# Mutating a minibinder against a Xanthomonadales glutaredoxin domain-containing protein

The target was a glutaredoxin domain-containing protein from Xanthomonadales.

Target sequence: MLNRLRKFLPLLLIPAFFMAGLYGGPKAVALYNTVFPPKEYTTGDHDALYAKVGNDVVIYTTSTCPFCAQARALFAAKGVKYTEYQIDKSKTANDEFAAKGGIGVPLVYIGDRRIDGYRETAILEALKAIGAQR

Starting binder: HFEKALRANFLAGFKVGVMLNPPGSPHPSKEEMEAALRIIKKAFELYINYLKGDEEGFEKTFEELMEEIAQ

All structures and binding effects described here were computed, and none were measured.

## 1. L6I/N21Y/A43P/Y50N

The L6I/N21Y/A43P/Y50N variant was predicted to bind worse than the starting design, which served as the first template. Neither could be placed reliably on the target, so contacts could not explain the difference. On general grounds, A43P was a concern: proline lacks a backbone NH and may have disrupted the binder's second helix. The starting design remained the template.

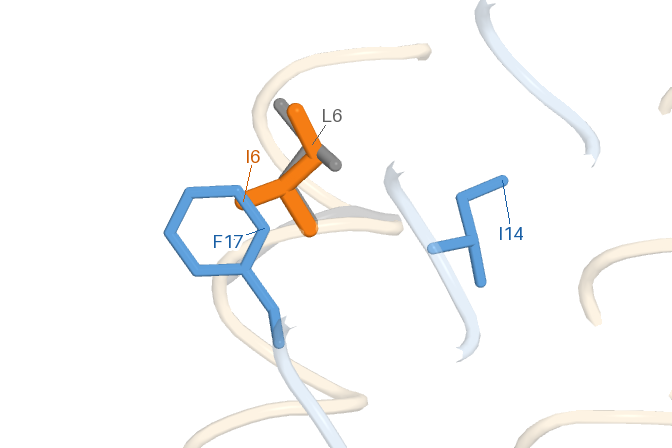
L6I near target I14 and F17, with the old binder laid onto the new pose, the old side chain in gray, the new one in orange and target residues in blue. These views use one predicted model apiece and draw its polar contacts as dashes; the description keeps to bonds found in a majority of the models.

## 2. G13N/F14W

With G13N/F14W, the binder was less likely to bind, by the model. Both mutations enlarged neighboring residues in its first helix, which could have hindered a close approach. The binding geometry was still uncertain, however, so crowding was only a guess. Neither mutation was kept.

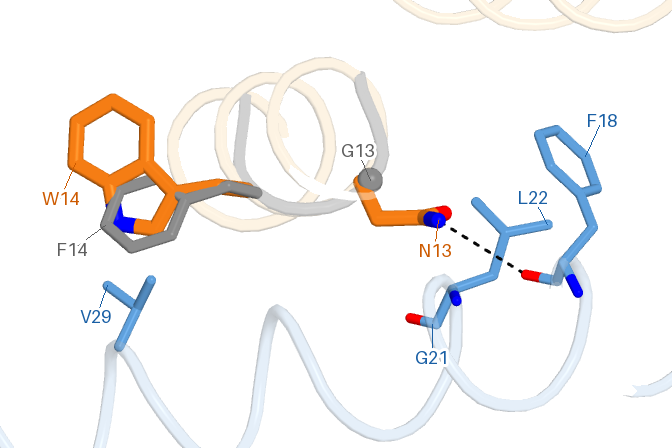
G13N/F14W beside target F18, G21, L22 and V29, with the old binder laid onto the new pose.

## 3. G24N/P26M

G24N/P26M was predicted to improve binding greatly. Where the template had no clear pose, this variant had a defined one. In the loop between the binder's helices, N24 rested against target R119, and M26 lay against target I103, G104 and G117.

Methionine's flexible, nonpolar side chain plausibly suited a surface made of an isoleucine and the exposed backbone of glycines. Replacing a glycine and a proline also changed the shapes available to the loop. The two mutations could not be credited separately, and both went into the new template.

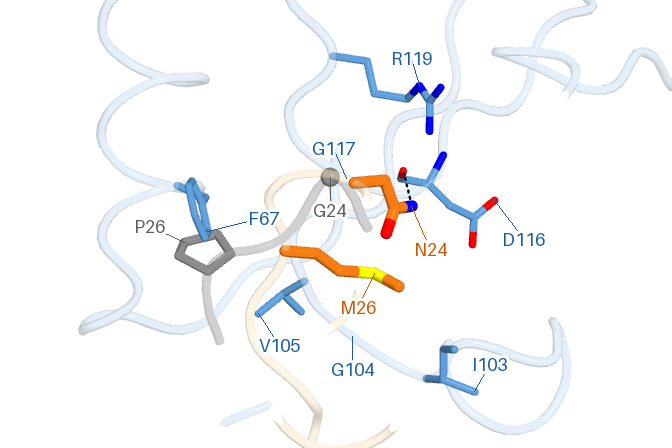
G24N/P26M among target residues including I103, G104, G117 and R119, with the old binder laid onto the new pose.

## 4. S25G/H27E

The modelled interaction got weaker with S25G/H27E. Binder G25 kept the backbone hydrogen bond to target Y118 but lost serine's packing against F67 and Y118. Binder E27 likewise kept the backbone bond to target V105, and added contact with C65 and F67. Elsewhere, binder N24 left target R119, while binder Y50 reached target P10.

With contacts both gained and lost, no clear cause emerged, and the template was unchanged.

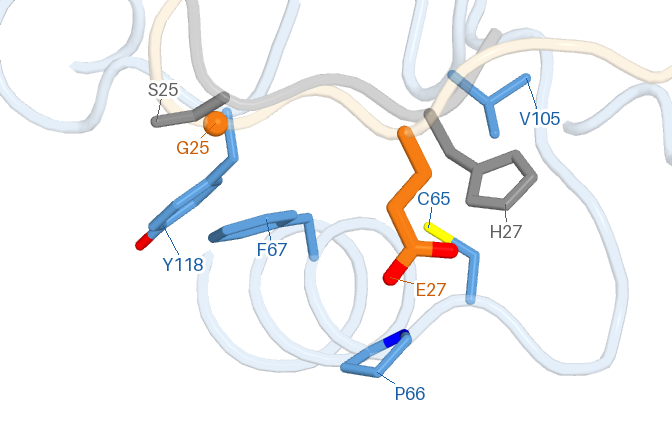
S25G/H27E with target C65, P66, F67, V105 and Y118.

## 5. P23F/S25M

P23F/S25M was predicted to impair binding. Binder P23 had only grazed target N33, and phenylalanine found no lasting partner there. M25 reproduced serine's contacts with target F67 and Y118, including the backbone bond.

The larger loop side chains therefore reached nothing new, while binder F14 lost target V29 and binder N24 lost target R119. A small shift in how the binder sat may have been responsible. The variant was dropped.

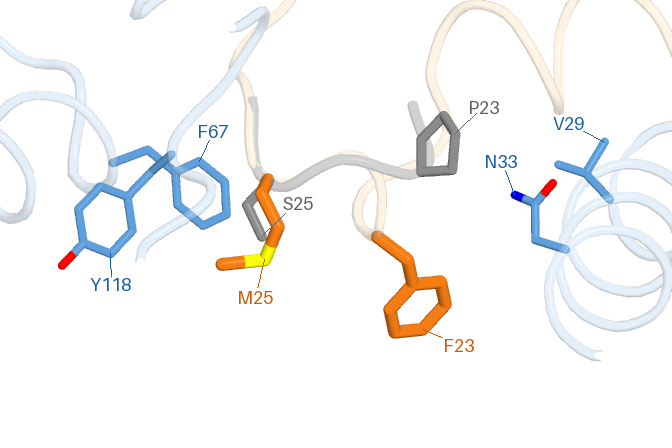
P23F/S25M with target V29, N33, F67 and Y118.

## 6. H27N/S29T/I40V/Y47A

By the model, H27N/S29T/I40V/Y47A was far less likely to bind. Much of the binder's loop let go: position 27 lost its backbone bond to target V105, and position 29 lost F97 and the backbone bond to I103, only brushing N94. The unmutated binder S25 also came away from target F67 and Y118.

In the second helix, Y47A removed a hydrogen bond to the backbone of target L11 and packing on P15, leaving only I14. V40 skimmed target F18 as isoleucine had, and binder Y50 picked up target P10. Either the loop or the helix losses could have explained the result, and nothing was carried forward.

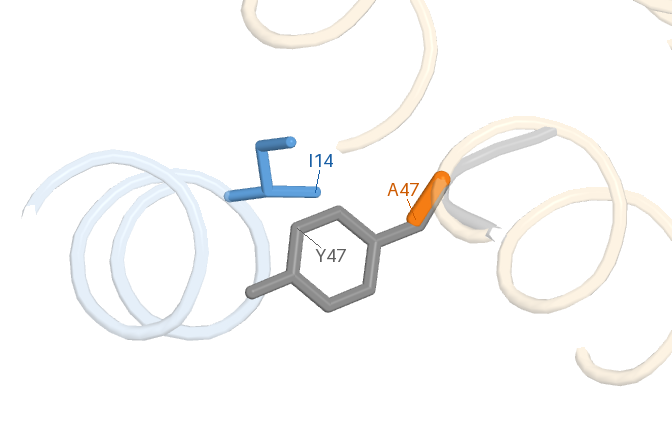
Y47A next to target I14, with the old binder laid onto the new pose.

## 7. F2S/F14Y/V18M/E31I

The F2S/F14Y/V18M/E31I variant was predicted to bind much worse. Binder F2 had covered target P10, L13 and I14, whereas serine hardly reached P10. Y14 kept target G21, G25 and V29 but lost A28, and M18 traded G25 for P26 while keeping V29. I31 could not replace glutamate's hydrogen bond to target N94. Binder Y50 again gained target P10.

Taking an aromatic ring off a hydrophobic patch was a plausible cost, although F2S was not tested alone. The template stayed.

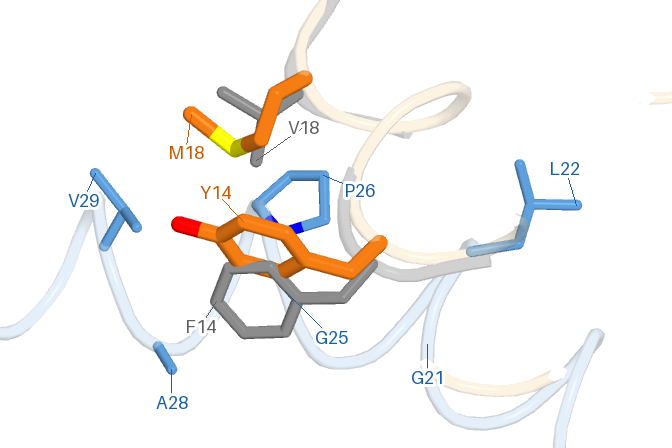
F14Y/V18M against target G21, L22, G25, P26, A28 and V29.

## 8. N9Q/M26F

N9Q/M26F made the modelled interaction much weaker. Both new side chains nevertheless touched more of the target: Q9 added F17 to I14 and F18, and F26 added V105 to I103, G104 and G117. Binder Y50 also met target P10.

Further along the binder, though, S29 lost target F97 and E31 lost its hydrogen bond to target N94. A rigid ring at position 26 may have displaced that stretch, or the longer Q9 may have shifted the helix. Both mutations were discarded.

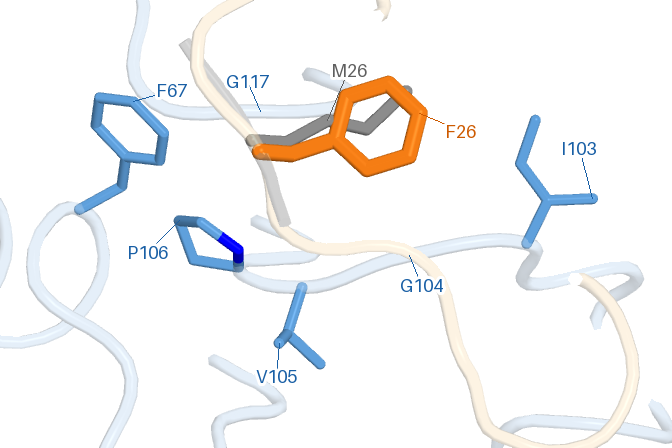
M26F with target F67, I103, G104, V105, P106 and G117.

## 9. V16A/E31A

Predicted binding fell sharply with V16A/E31A, and the binder no longer had a dependable pose. In the template, V16 in the first helix had packed against target L22, and E31 in the second had hydrogen-bonded to target N94. Alanine shortened the hydrophobic side chain and removed the polar group, but this variant alone could not show which mattered. It was not kept.

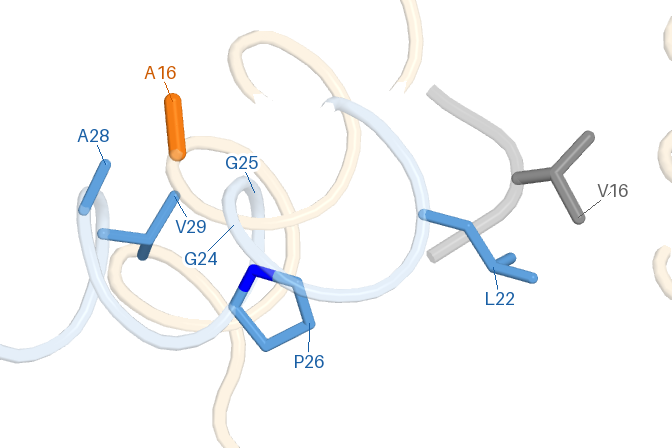
V16A near target residues including L22, G25, P26 and V29, with the variant laid onto the earlier design's pose.

## 10. L6T/G13M/S29M/Y47M

L6T/G13M/S29M/Y47M was predicted to impair binding severely, and its placement on the target became uncertain. All four positions had been in the interface. Binder L6 had packed on target L13, I14 and F17, G13 had bonded to the backbone of L22, S29 had engaged F97 and I103, and Y47 had held L11, I14 and P15.

Threonine offered less hydrophobic surface, methionine at 13 and 29 put bulk where small residues had sat close, and methionine at 47 lacked tyrosine's hydroxyl. Any of these could have contributed, and the template was retained.

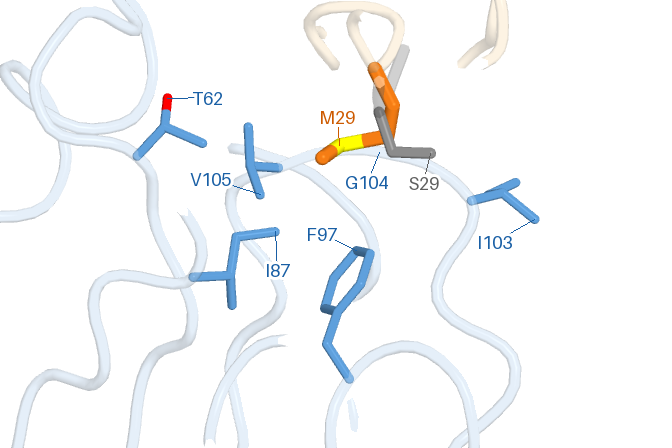
S29M with target T62, I87, F97, I103, G104 and V105.

## 11. G13S/E31D

The model rated G13S/E31D as less likely to bind. D31 preserved the hydrogen bond to target N94. In place of glycine's backbone bond to target L22, S13 bonded to the backbone of F18 and L22 and packed against F18, G21 and L22.

Its neighbors lost ground: binder A12 and A43 left target F18, and binder V16 left target L22. This suggested that even a small side chain at 13 wedged the helices apart, consistent with the poorer predictions for the variants carrying asparagine or methionine there. The mutations were rejected.

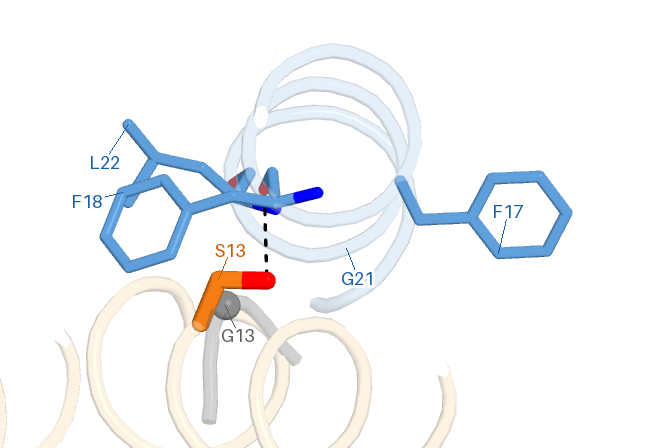
G13S against target F17, F18, G21 and L22.

## 12. H27E/E31A/E32T/I40A

H27E/E31A/E32T/I40A was predicted to bind better. Binder E27 kept the backbone bond to target V105 and added packing on C65. T32 hydrogen-bonded to the backbone of target I103, where glutamate had only packed against that residue. A40 settled onto target F18, which isoleucine had scarcely touched, perhaps because the smaller side chain allowed a closer approach. A31 gave up the bond to target N94.

That bond thus seemed dispensable, making V16A the likelier problem in variant 9. H27E had also appeared in the poorer variant 4, so the gain could not be assigned to it or to any single mutation. All four entered the new template.

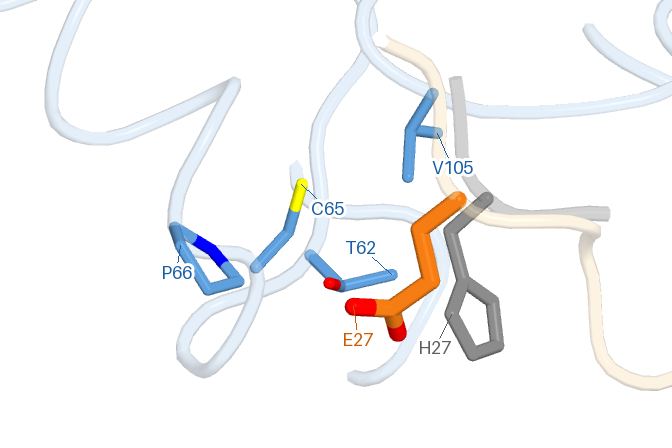
H27E with target T62, C65, P66 and V105.

## 13. R7I/S25G

R7I/S25G left predicted binding about the same. Neither arginine nor isoleucine at binder position 7 had a persistent target contact. G25 lost the packing on target F67 and Y118 but held the backbone bond to Y118, suggesting that the main chain mattered more here than the serine side chain. The template did not change.

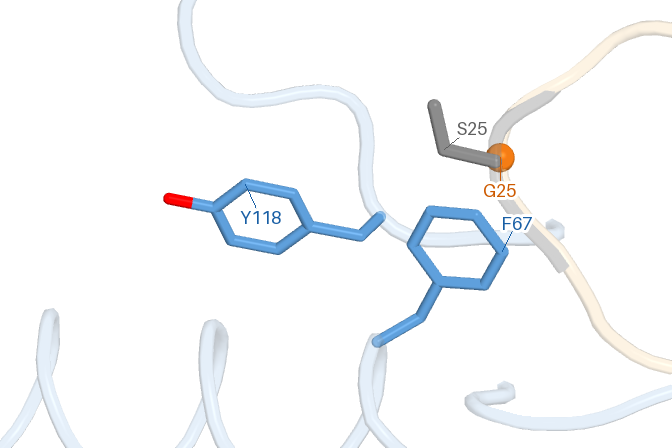
S25G beside target F67 and Y118.

## 14. N9Y/F10V/G17E/P23I

The modelled interaction became far weaker with N9Y/F10V/G17E/P23I, and no trustworthy pose remained. Binder N9 had packed on target I14 and F18, and binder F10 on target F17, A20 and G21. Binder G17 had lightly touched target L22 and P26, as P23 had N33.

Valine probably could not fill the space left by the F10 ring, while tyrosine at 9 and a charged glutamate at 17 may have crowded a largely nonpolar surface. These effects could not be separated, and the variant was set aside.

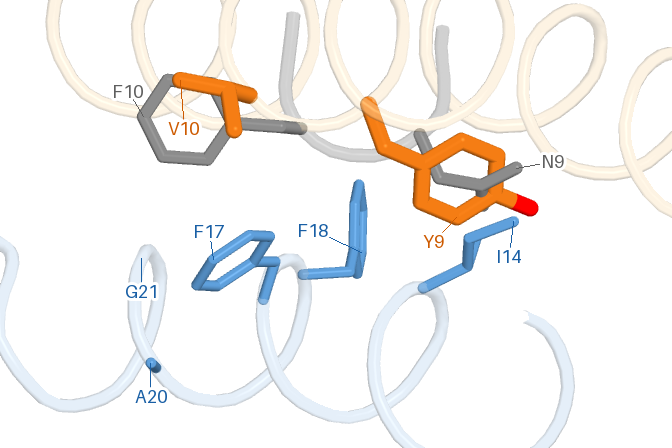
N9Y/F10V with target I14, F17, F18, A20 and G21.

## 15. S25G/M33R

With S25G/M33R, the binder was about as likely to bind as the template, by the model. G25 again gave up packing on target F67 and Y118 while keeping the backbone bond to Y118. Position 33, in the binder's second helix, stayed essentially out of contact with the target as either methionine or arginine, which probably explained why the charge was tolerated. Neither mutation was adopted.

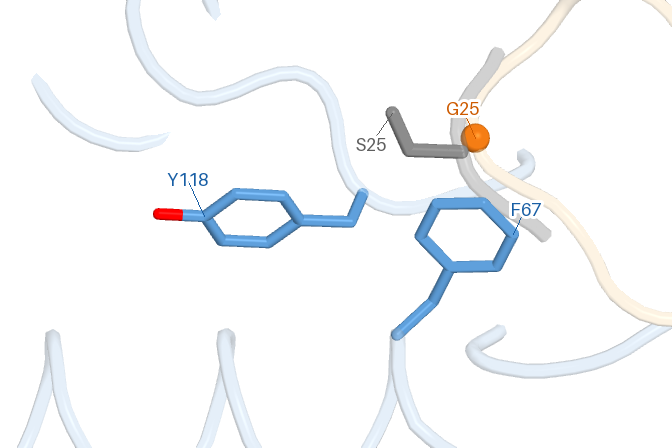
S25G with target F67 and Y118.

## 16. N9S/M26P/E27D/S29N

N9S/M26P/E27D/S29N was predicted to bind far worse. Binder S9 kept asparagine's contacts with target I14 and F18, but the loop fared differently. Restoring proline at 26 exchanged target I103, G104 and G117 for F67. D27 lost the backbone bond to V105 and only skimmed C65, G104 and V105. N29 kept F97 but lost its hydrogen bonds to I103.

Binder S25 also lost target Y118, and binder F14 lost target A28. The loop's detachment from the target backbone was the most plausible cause, though it could not be traced to one mutation. The template stood.

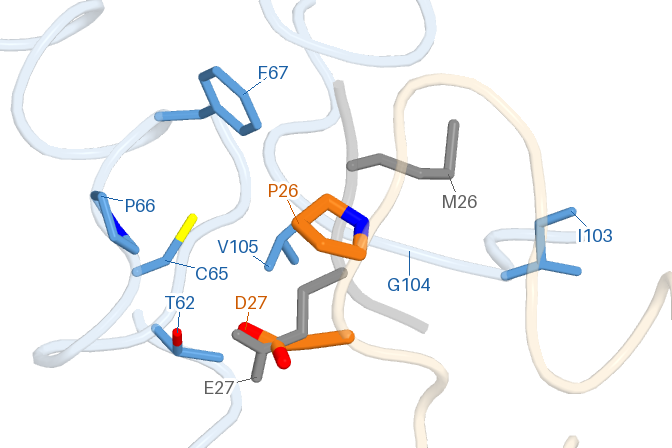
M26P/E27D with target residues including C65, F67, I103, G104 and V105.

## The final design and what the target wants

The best design was variant 12, which carried G24N/P26M/H27E/E31A/E32T/I40A. It had a confidently modelled interface and was predicted to bind far better than the starting design.

Final binder: HFEKALRANFLAGFKVGVMLNPPNSMEPSKATMEAALRIAKKAFELYINYLKGDEEGFEKTFEELMEEIAQ

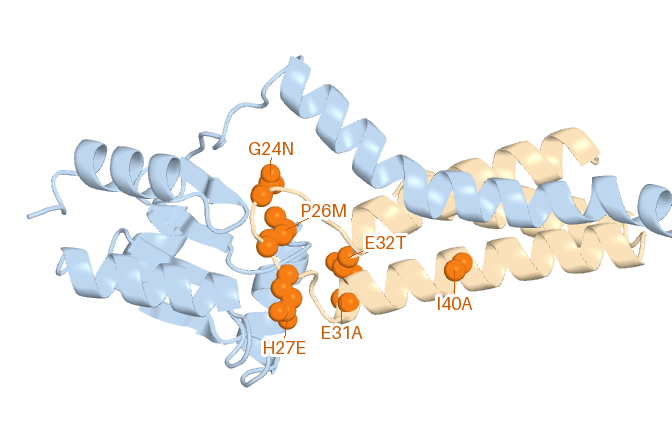
The whole final complex, with the target in pale blue, the binder in pale orange and side chains that differ from the start as orange spheres.

The predictions favored a binder that held two parts of the target, although the roles of individual residues were inferred from combined mutations. The first part was the hydrophobic helical stretch from target P10 to V29. It suited large nonpolar side chains at binder F2, L6, F10 and F14, valine at 16 against target L22, and Y47, which both packed and hydrogen-bonded. Where the helices came close, the favored residues were small: glycine at 13 and 17, and alanine at 12, 40 and 43 around target F18.

The second part was the target's loops, where the predictions favored hydrogen bonds to exposed backbone: binder S25 to Y118, E27 to V105, and S29 and T32 to I103. Flexible M26 covered target I103, G104 and G117, with N24 beside R119. Small hydroxyl-bearing residues suited 29 and 32, while 25 could also be glycine in the final template. Positions 7 and 33 tolerated change, and the bond from 31 to target N94 appeared optional.

The predictions argued against adding a side chain at 13, shrinking the hydrophobic anchors, placing proline or phenylalanine at 26, and loop changes that broke the backbone pairing. Extra contacts at a mutated residue were a poor guide when its neighbors lost theirs.